The starting design was a 119-residue nanobody directed at an acylphosphatase-like domain-containing protein from Drosophila. It sat across a loop of the target, reaching a neighbouring strand and helix. All structures were computed, and every effect reported here rests on a predicted interface rather than a measurement.

Target sequence: MSLRYELSEPIAVYRVSYKLFLPDVKALMPRAAQKANELNVRGYMTYTQCGYAVSGELEGTQEKLEQMMSWLQQETPKGSELPQFGQYQLQLKPGYDDFFCC

Starting nanobody: QVQLVESGGGLVQAGGSLRLSCAASGYISSISTMGWYRQAPGKERELVAGININVGLKYYADSVKGRFTISRDNAKNTVYLQMNSLKPEDTAVYYCAAPDQFDFDRRYWGQGTQVTVSS

This is the structural model for those sequences.
């Protein structure tokens, strides 16, 4: 049995891919960046499909990712396309130091 | 390759309940979100409810919120739609669908199951 410090036990950092469909992606991006900063969620959001979709990656603790994904889902219009979130992918170390939109 | 198989449809009186099931098989590691769409005759297919299999994050269309409940059984790779307080306007063919998590433009569909709500 290995002895481990309680050295800020590496809080498990996960990454999730996503794609969302909405009519005004440019209005979402600054709000998403603000929400990600509030939650300490990192990653990116990029514009796809002629302004009708965004996709990207989210990185953070499982709890914060759940909050970010829930927020993103609430911000998408209802009734046309299922918001898409990938599986959690455990990271050995963080791959992002910010949340950026491009 | 993923196969989705729906079951549980049928004829029910208004106010009644039905429970739909969607069982996934095959390369199920390629799916992470599953949902239900429905299409009534002469109408466009519409999203009804969805669930992220890993997190359990759920989505409901406004027309079914409070009456329908989506849930999952990860051990059986199955998603359920509990439909309560059914109305004639819920009559449709219900389809299970799951996007491929590695190619979000690819989506797997079930064959559909008929739900008919009589007044």
């Amino acid at each position: 049995m290995s002895l481990r410090y309680e050295l800020s036990e590496p809080i498990a950092v996960y990454r999730v891919s996503y794609k969302l469909f909405l009519p005004d992606v440019k209005a979402l991006m600054p709000r998403a960046a603000q929400k990600a900063n509030e939650l300490n969620v990192r990653g990116y959001m990029t514009y796809t499909q002629c302004g009708y979709a965004v996709s990207g990656e989210l990185e953070g603790t499982q709890e914060k990712l759940e909050q970010m994904m829930s927020w993103l889902q609430q911000e998408t219009p209802k009734g046309s396309e299922l918001p898409q979130f990938g599986q959690y992918q455990l990271q050995l170390k963080p791959g992002y130091d910010d949340f950026f939109c491009c | 390759q993923v196969q989705l198989v729906e079951s549980g449809g049928g004829l029910v009186q208004a106010g009644g309940s039905l429970r739909l099931s969607c069982a996934a098989s095959g390369y199920i590691s390629s799916i992470s979100t599953m949902g239900w769409y429905r299409q009534a005759p002469g109408k466009e297919r519409e999203l009804v409810a969805g669930i992220n299999i890993n997190v359990g994050l759920k989505y409901y269309a406004d027309s079914v919120k409070g009456r329908f409940t989506i849930s999952r059984d990860n051990a059986k790779n199955t998603v359920y739609l509990q439909m309560n307080s059914l109305k004639p306007e819920d009559t449709a063919v219900y389809y299970c669908a799951a996007p491929d998590q590695f190619d979000f433009d690819r989506r797997y569909w079930g064959q559909g199951t008929q739900v008919t709500v009589s007044s």

Numbering runs sequentially along each chain and follows no antibody scheme. In the binder's CDR1, Ser32 and Thr33 hydrogen-bonded to the backbone of target Phe85, within the loop stretch from Glu81 to Tyr88. In CDR2, Val55 and Leu57 lay between that loop and target Met69 in the helix. CDR3 placed Phe104 against the strand, while Asp105 and Arg107 formed salt bridges with target Lys19 and Glu81, respectively. Each variant was compared with its parent, the best design up to that point.

## Variant 1: S29M and G50R

Together, S29M and G50R were predicted to reduce affinity sharply relative to the starting design. Binder Ser29 had only grazed target Gln87, as Gly50 had target Leu82, yet the variant could not be placed reliably. Arginine may have been too bulky for a glycine site, although neither substitution was tested alone.

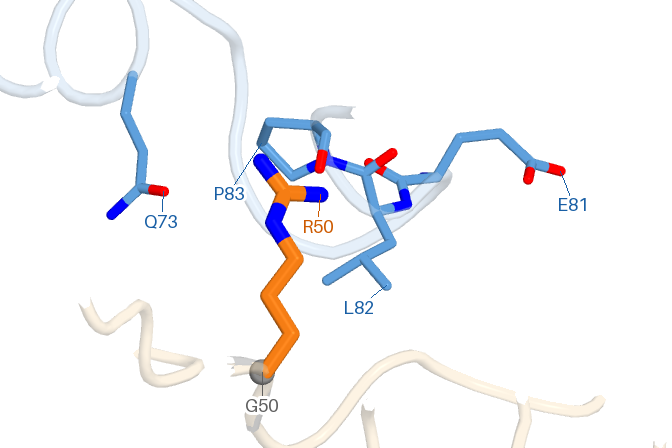
G50R laid onto the parent's pose near target Glu81, Leu82 and Pro83, with the old side chain gray, the new one orange and target residues blue. These views use one predicted model apiece and draw its polar contacts as dashes; the discussion ignores those that don't recur across predictions.

## Variant 2: T33S and Q101N

Predicted affinity fell steeply following T33S and Q101N. In the parent, Thr33 touched target Leu82 and bonded to the Phe85 backbone, while binder Gln101 bonded to the backbone of target Gln87. Both substitutions trimmed a carbon while keeping the polar group, but without a dependable pose the loss could not be assigned to either.

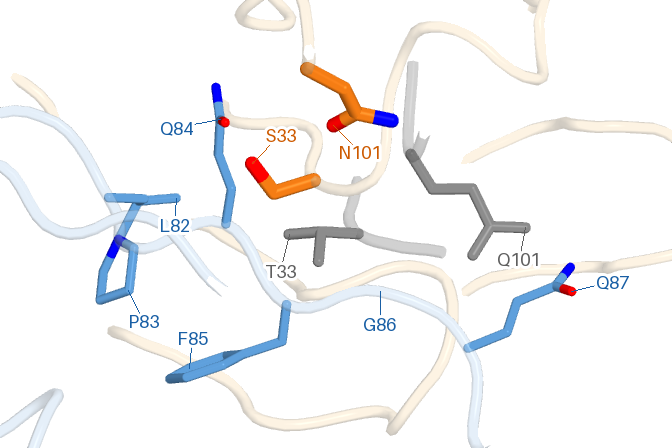
T33S and Q101N beside the target loop from Leu82 to Gln87.

## Variant 3: S32N and P99V

Carrying S32N and P99V, the nanobody was expected to bind more strongly, and it became the parent. Asn32 kept the hydrogen bond to the target Phe85 backbone and added one to Gln84, against which binder Val99 rested as proline had. Binder Thr33 switched its bond to target Gln84, although Ile31 and Tyr37 lost theirs to the loop. An amide, both donor and acceptor, plausibly suited the glutamine, but the gain belonged to the pair.

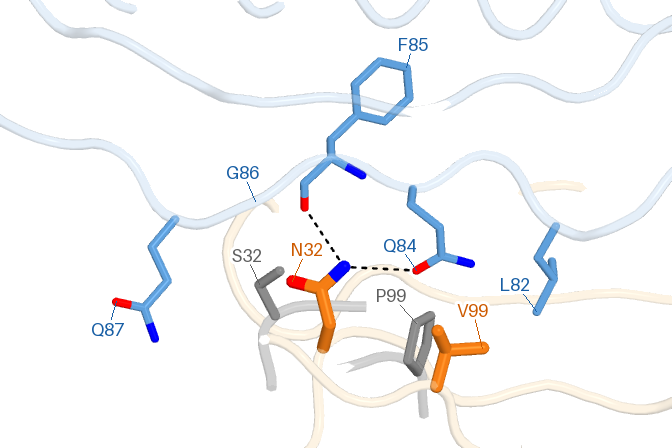
S32N and P99V near target Gln84 and Phe85.

## Variant 4: N32Y and Y59T

Combining N32Y with Y59T was predicted to weaken binding greatly. Tyr32 engaged target Gln87 in place of Gln84 and Phe85, and binder Thr33 also lost its bond to Gln84. Thr59 touched target Gln73, whereas Tyr59 had covered Leu82 and Pro83. Either change may have loosened the hold on the middle of the loop.

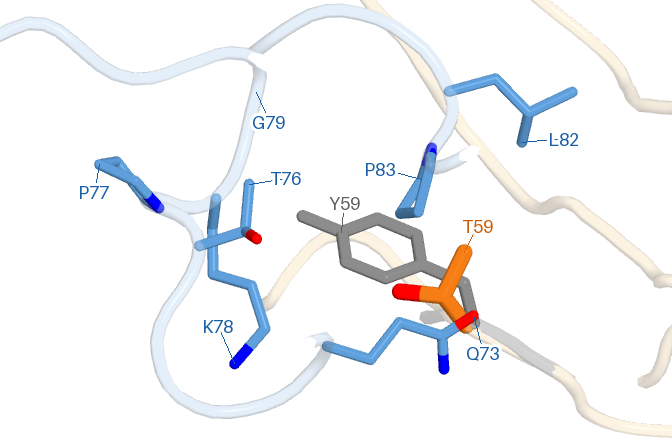
Y59T among target Gln73, Lys78, Leu82 and Pro83.

## Variant 5: G35Y

Modelled affinity decreased following G35Y in CDR1. Where glycine had scarcely reached target Leu82, tyrosine lay against it and hydrogen-bonded to Gln84. However, binder Tyr37 lost its bond to target Glu81, and binder Asp62 its contact with target Lys78. Accommodating the ring apparently cost more than its contacts returned.

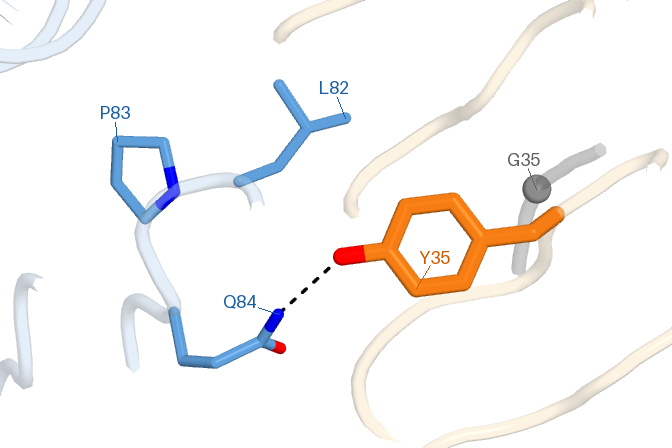
G35Y beside target Leu82, Pro83 and Gln84.

## Variant 6: G50E

With G50E in CDR2, the nanobody was predicted to be a weaker binder than the parent. Glutamate made fuller contact with target Leu82, but other interactions disappeared, including that of binder Leu57 with target Met69. A carboxylate is a poor partner for leucine. Since the arginine variant had also fared badly, this site may disfavor bulk or charge of either sign.

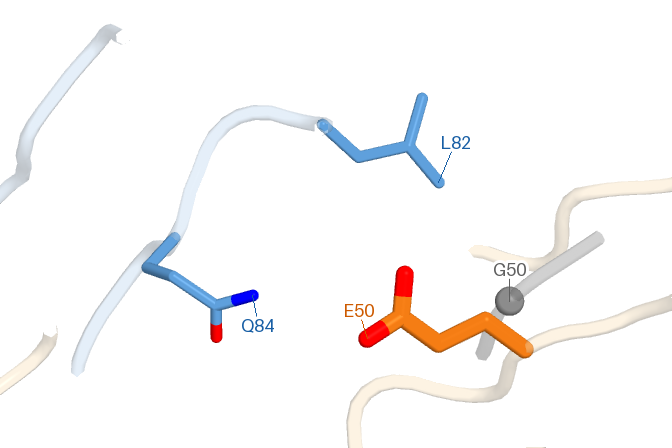
G50E near target Leu82 and Gln84.

## Variant 7: M34F and V99I

M34F with V99I was predicted to lower affinity. Binder Phe34 remained as marginal to target Leu82 as methionine had been, and Ile99 met target Gln84 as valine had. Both side chains grew, but the contacts did not explain the decline.

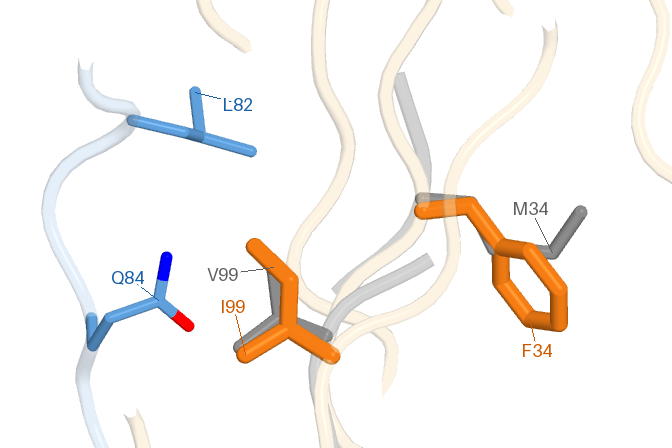
V99I and M34F with target Leu82 and Gln84.

## Variant 8: N32H and G35V

Computed affinity dropped far below the parent's following N32H and G35V. His32 retained a hydrogen bond to target Gln84 but not to the Phe85 backbone, and Val35 still hardly reached target Leu82. The nanobody shifted, gaining some contacts while its Thr33, Tyr37 and Asn52 lost bonds to the loop. As with Tyr32, a ring may have disturbed this polar network, though Val35 could also have contributed.

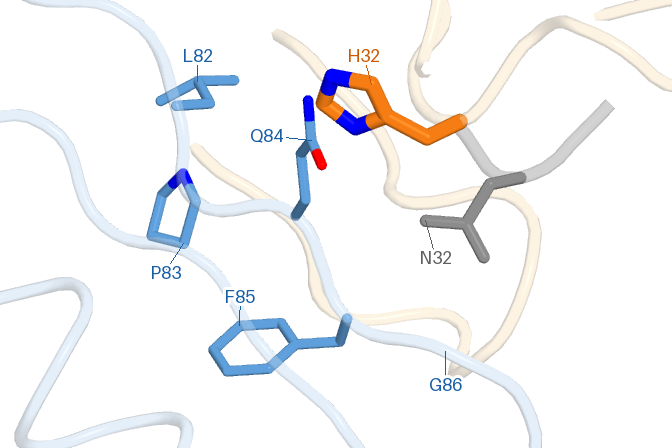
N32H beside target Gln84 and Phe85.

## Variant 9: F104W

Bearing F104W, the nanobody was predicted to be a stronger binder, and it became the new parent. Phe104 had contacted target Tyr18, Lys19 and Gln84; tryptophan kept these and extended to Ser17, Phe85 and Gly86. The broader indole seemed to bridge strand and loop more completely, outweighing the loss of a bond between binder Gln101 and target Gln87.

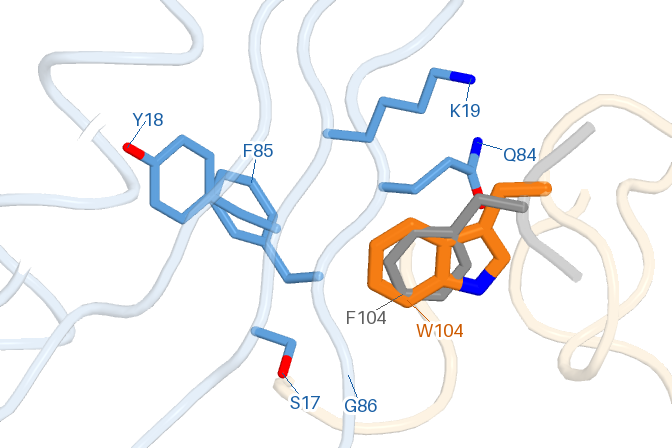
F104W with target Ser17 to Lys19 and Gln84 to Gly86.

## Variant 10: Y59S

Y59S was predicted to reduce affinity relative to this parent. Tyrosine had leaned on target Gln73 and Leu82, which serine only brushed, and binder Tyr37 lost its hydrogen bonds to the loop. Together with the threonine variant, this suggested that a small hydroxyl side chain could not replace the ring's reach.

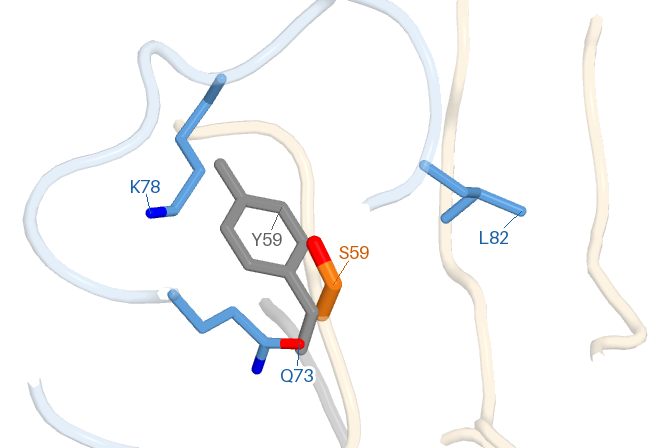
Y59S near target Gln73, Lys78 and Leu82.

## Variant 11: V55E and W104I

Expected affinity decreased greatly following V55E and W104I, and no credible pose emerged. Binder Val55 had occupied a nonpolar patch formed by target Met69 and Tyr88, an unlikely home for a charge. Isoleucine lacked the flat surface that Trp104 had spread over strand and loop. Either could have accounted for the result.

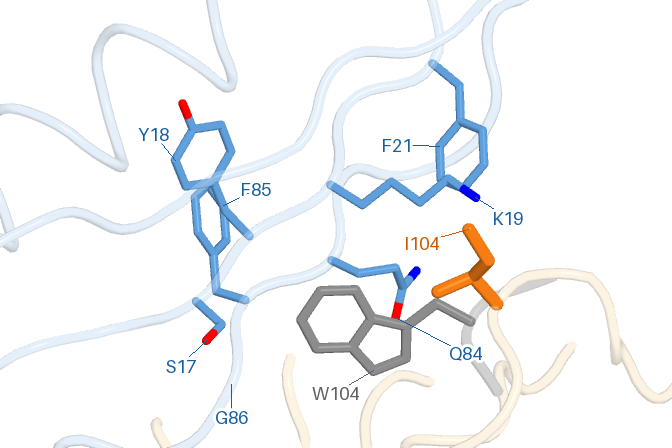
W104I laid onto the parent's pose near target Tyr18, Lys19 and Gln84.

## Variant 12: D105F and R107L

Carrying D105F and R107L, the nanobody was predicted to bind far more weakly. The hydrophobic replacements could not form the parent's salt bridges to target Lys19 and Glu81, and the variant's placement was uncertain. Charge pairing by CDR3 therefore appeared important, although the bridges were not tested separately.

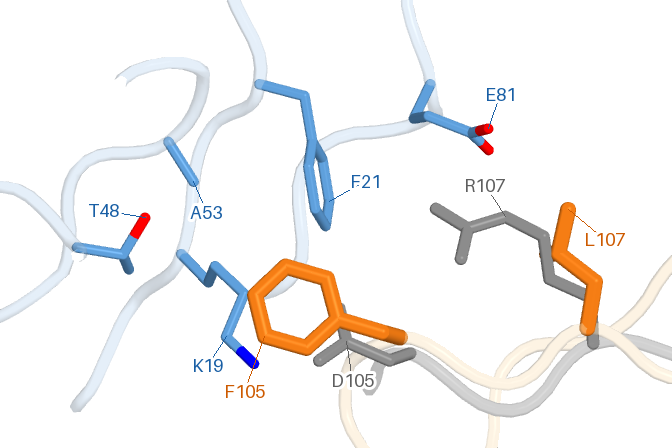
D105F and R107L with target Lys19, Phe21 and Glu81.

## Variant 13: N52K

N52K in CDR2 was predicted to reduce affinity severely. Asn52 had nestled against target Phe85 and hydrogen-bonded to its backbone, whereas the lysine variant yielded no reliable complex. A long, charged side chain presumably fitted poorly so close to the target's main chain.

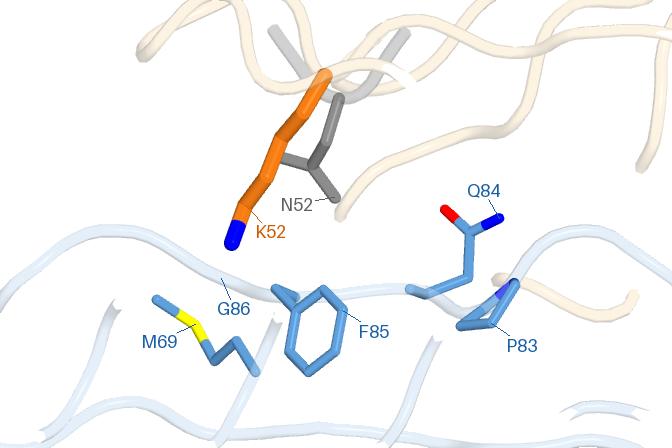
N52K laid onto the parent's pose near target Pro83, Gln84 and Phe85.

## Variant 14: N52R

Following N52R, modelled affinity also fell steeply. No trustworthy pose remained to show what became of the contact with target Phe85. Arginine is a capable hydrogen-bond donor, so the compact size and neutrality of asparagine were probably what mattered.

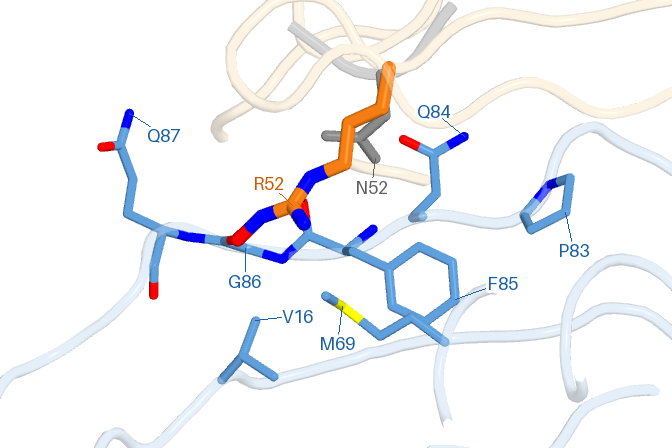
N52R among target Met69, Gln84 and Phe85.

## Variant 15: T33S

With T33S alone, the nanobody was expected to bind more strongly, and it became the parent. Serine kept the hydrogen bond to target Gln84 but gave up threonine's packing against Leu82 and Gln84. Binder Asn52 gained contact with target Gln84 and a bond to the Pro83 backbone, suggesting that removing the methyl group let the loop settle against CDR2. The loss in variant 2 may thus have reflected Q101N or the different parent.

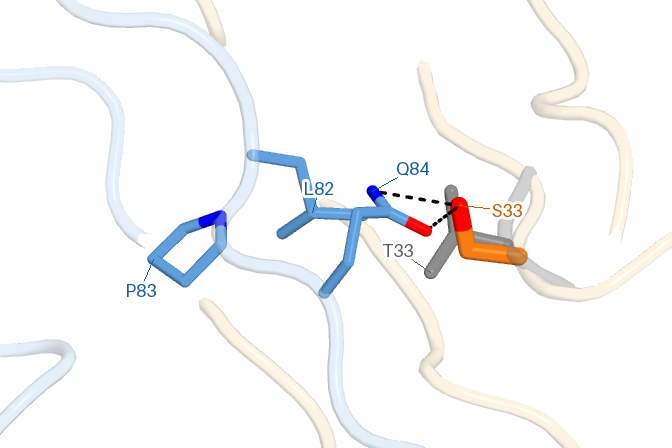
T33S beside target Leu82, Pro83 and Gln84.

## Variant 16: I53L

I53L was predicted to reduce affinity. Neither side chain made persistent contact with the target, so the effect was presumably indirect, perhaps through the shape of CDR2. Binder Tyr37 and Asn54 gained contacts, but Asn52 lost those with target Pro83 and Gln84, and binder Lys65 lost its bond to target Gln74.

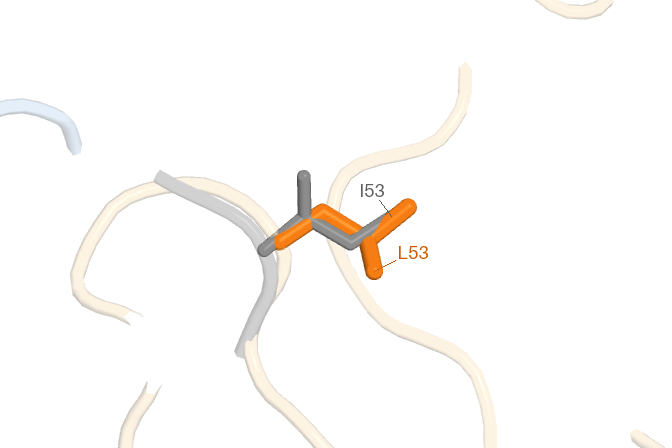
I53L, with no target residue close enough to be drawn.

## The final design and the target's preferences

Variant 15 was the best design overall. It carried S32N, T33S, P99V and F104W and was predicted to bind far more strongly than the starting nanobody, through a confidently modelled interface.

Final nanobody: QVQLVESGGGLVQAGGSLRLSCAASGYISSINSMGWYRQAPGKERELVAGININVGLKYYADSVKGRFTISRDNAKNTVYLQMNSLKPEDTAVYYCAAVDQFDWDRRYWGQGTQVTVSS

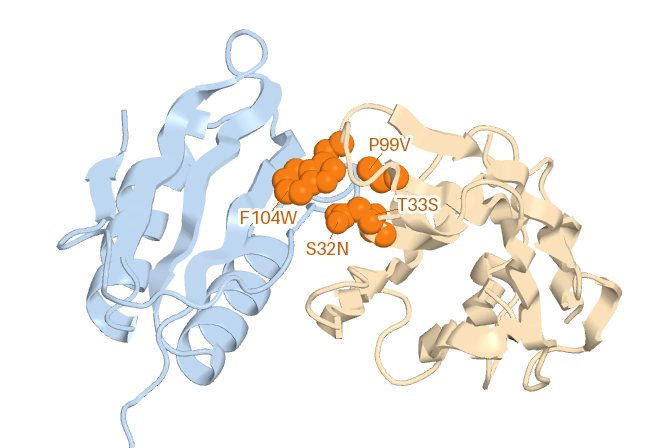
The final complex, with the target pale blue, the binder pale orange and side chains that differ from the start as orange spheres.

The predictions favored compact, neutral polar side chains facing target Pro83 to Phe85: asparagine at binder positions 32 and 52 and serine at 33. Around this hydrogen-bonded centre, they favored broad aromatics, with Trp104 spanning the target's strand and loop and Tyr59 linking its helix and loop. Binder Val55 and Leu57 supplied nonpolar cover for target Met69, Val99 rested on target Gln84, and Asp105 and Arg107 complemented target Lys19 and Glu81.

Single substitutions argued against long cationic residues at binder position 52, a small residue at 59, leucine in place of Ile53, and bulky or charged replacements for Gly35 and Gly50. Paired substitutions argued, less specifically, against rings at 32, a charge at 55 and removal of the CDR3 salt bridges.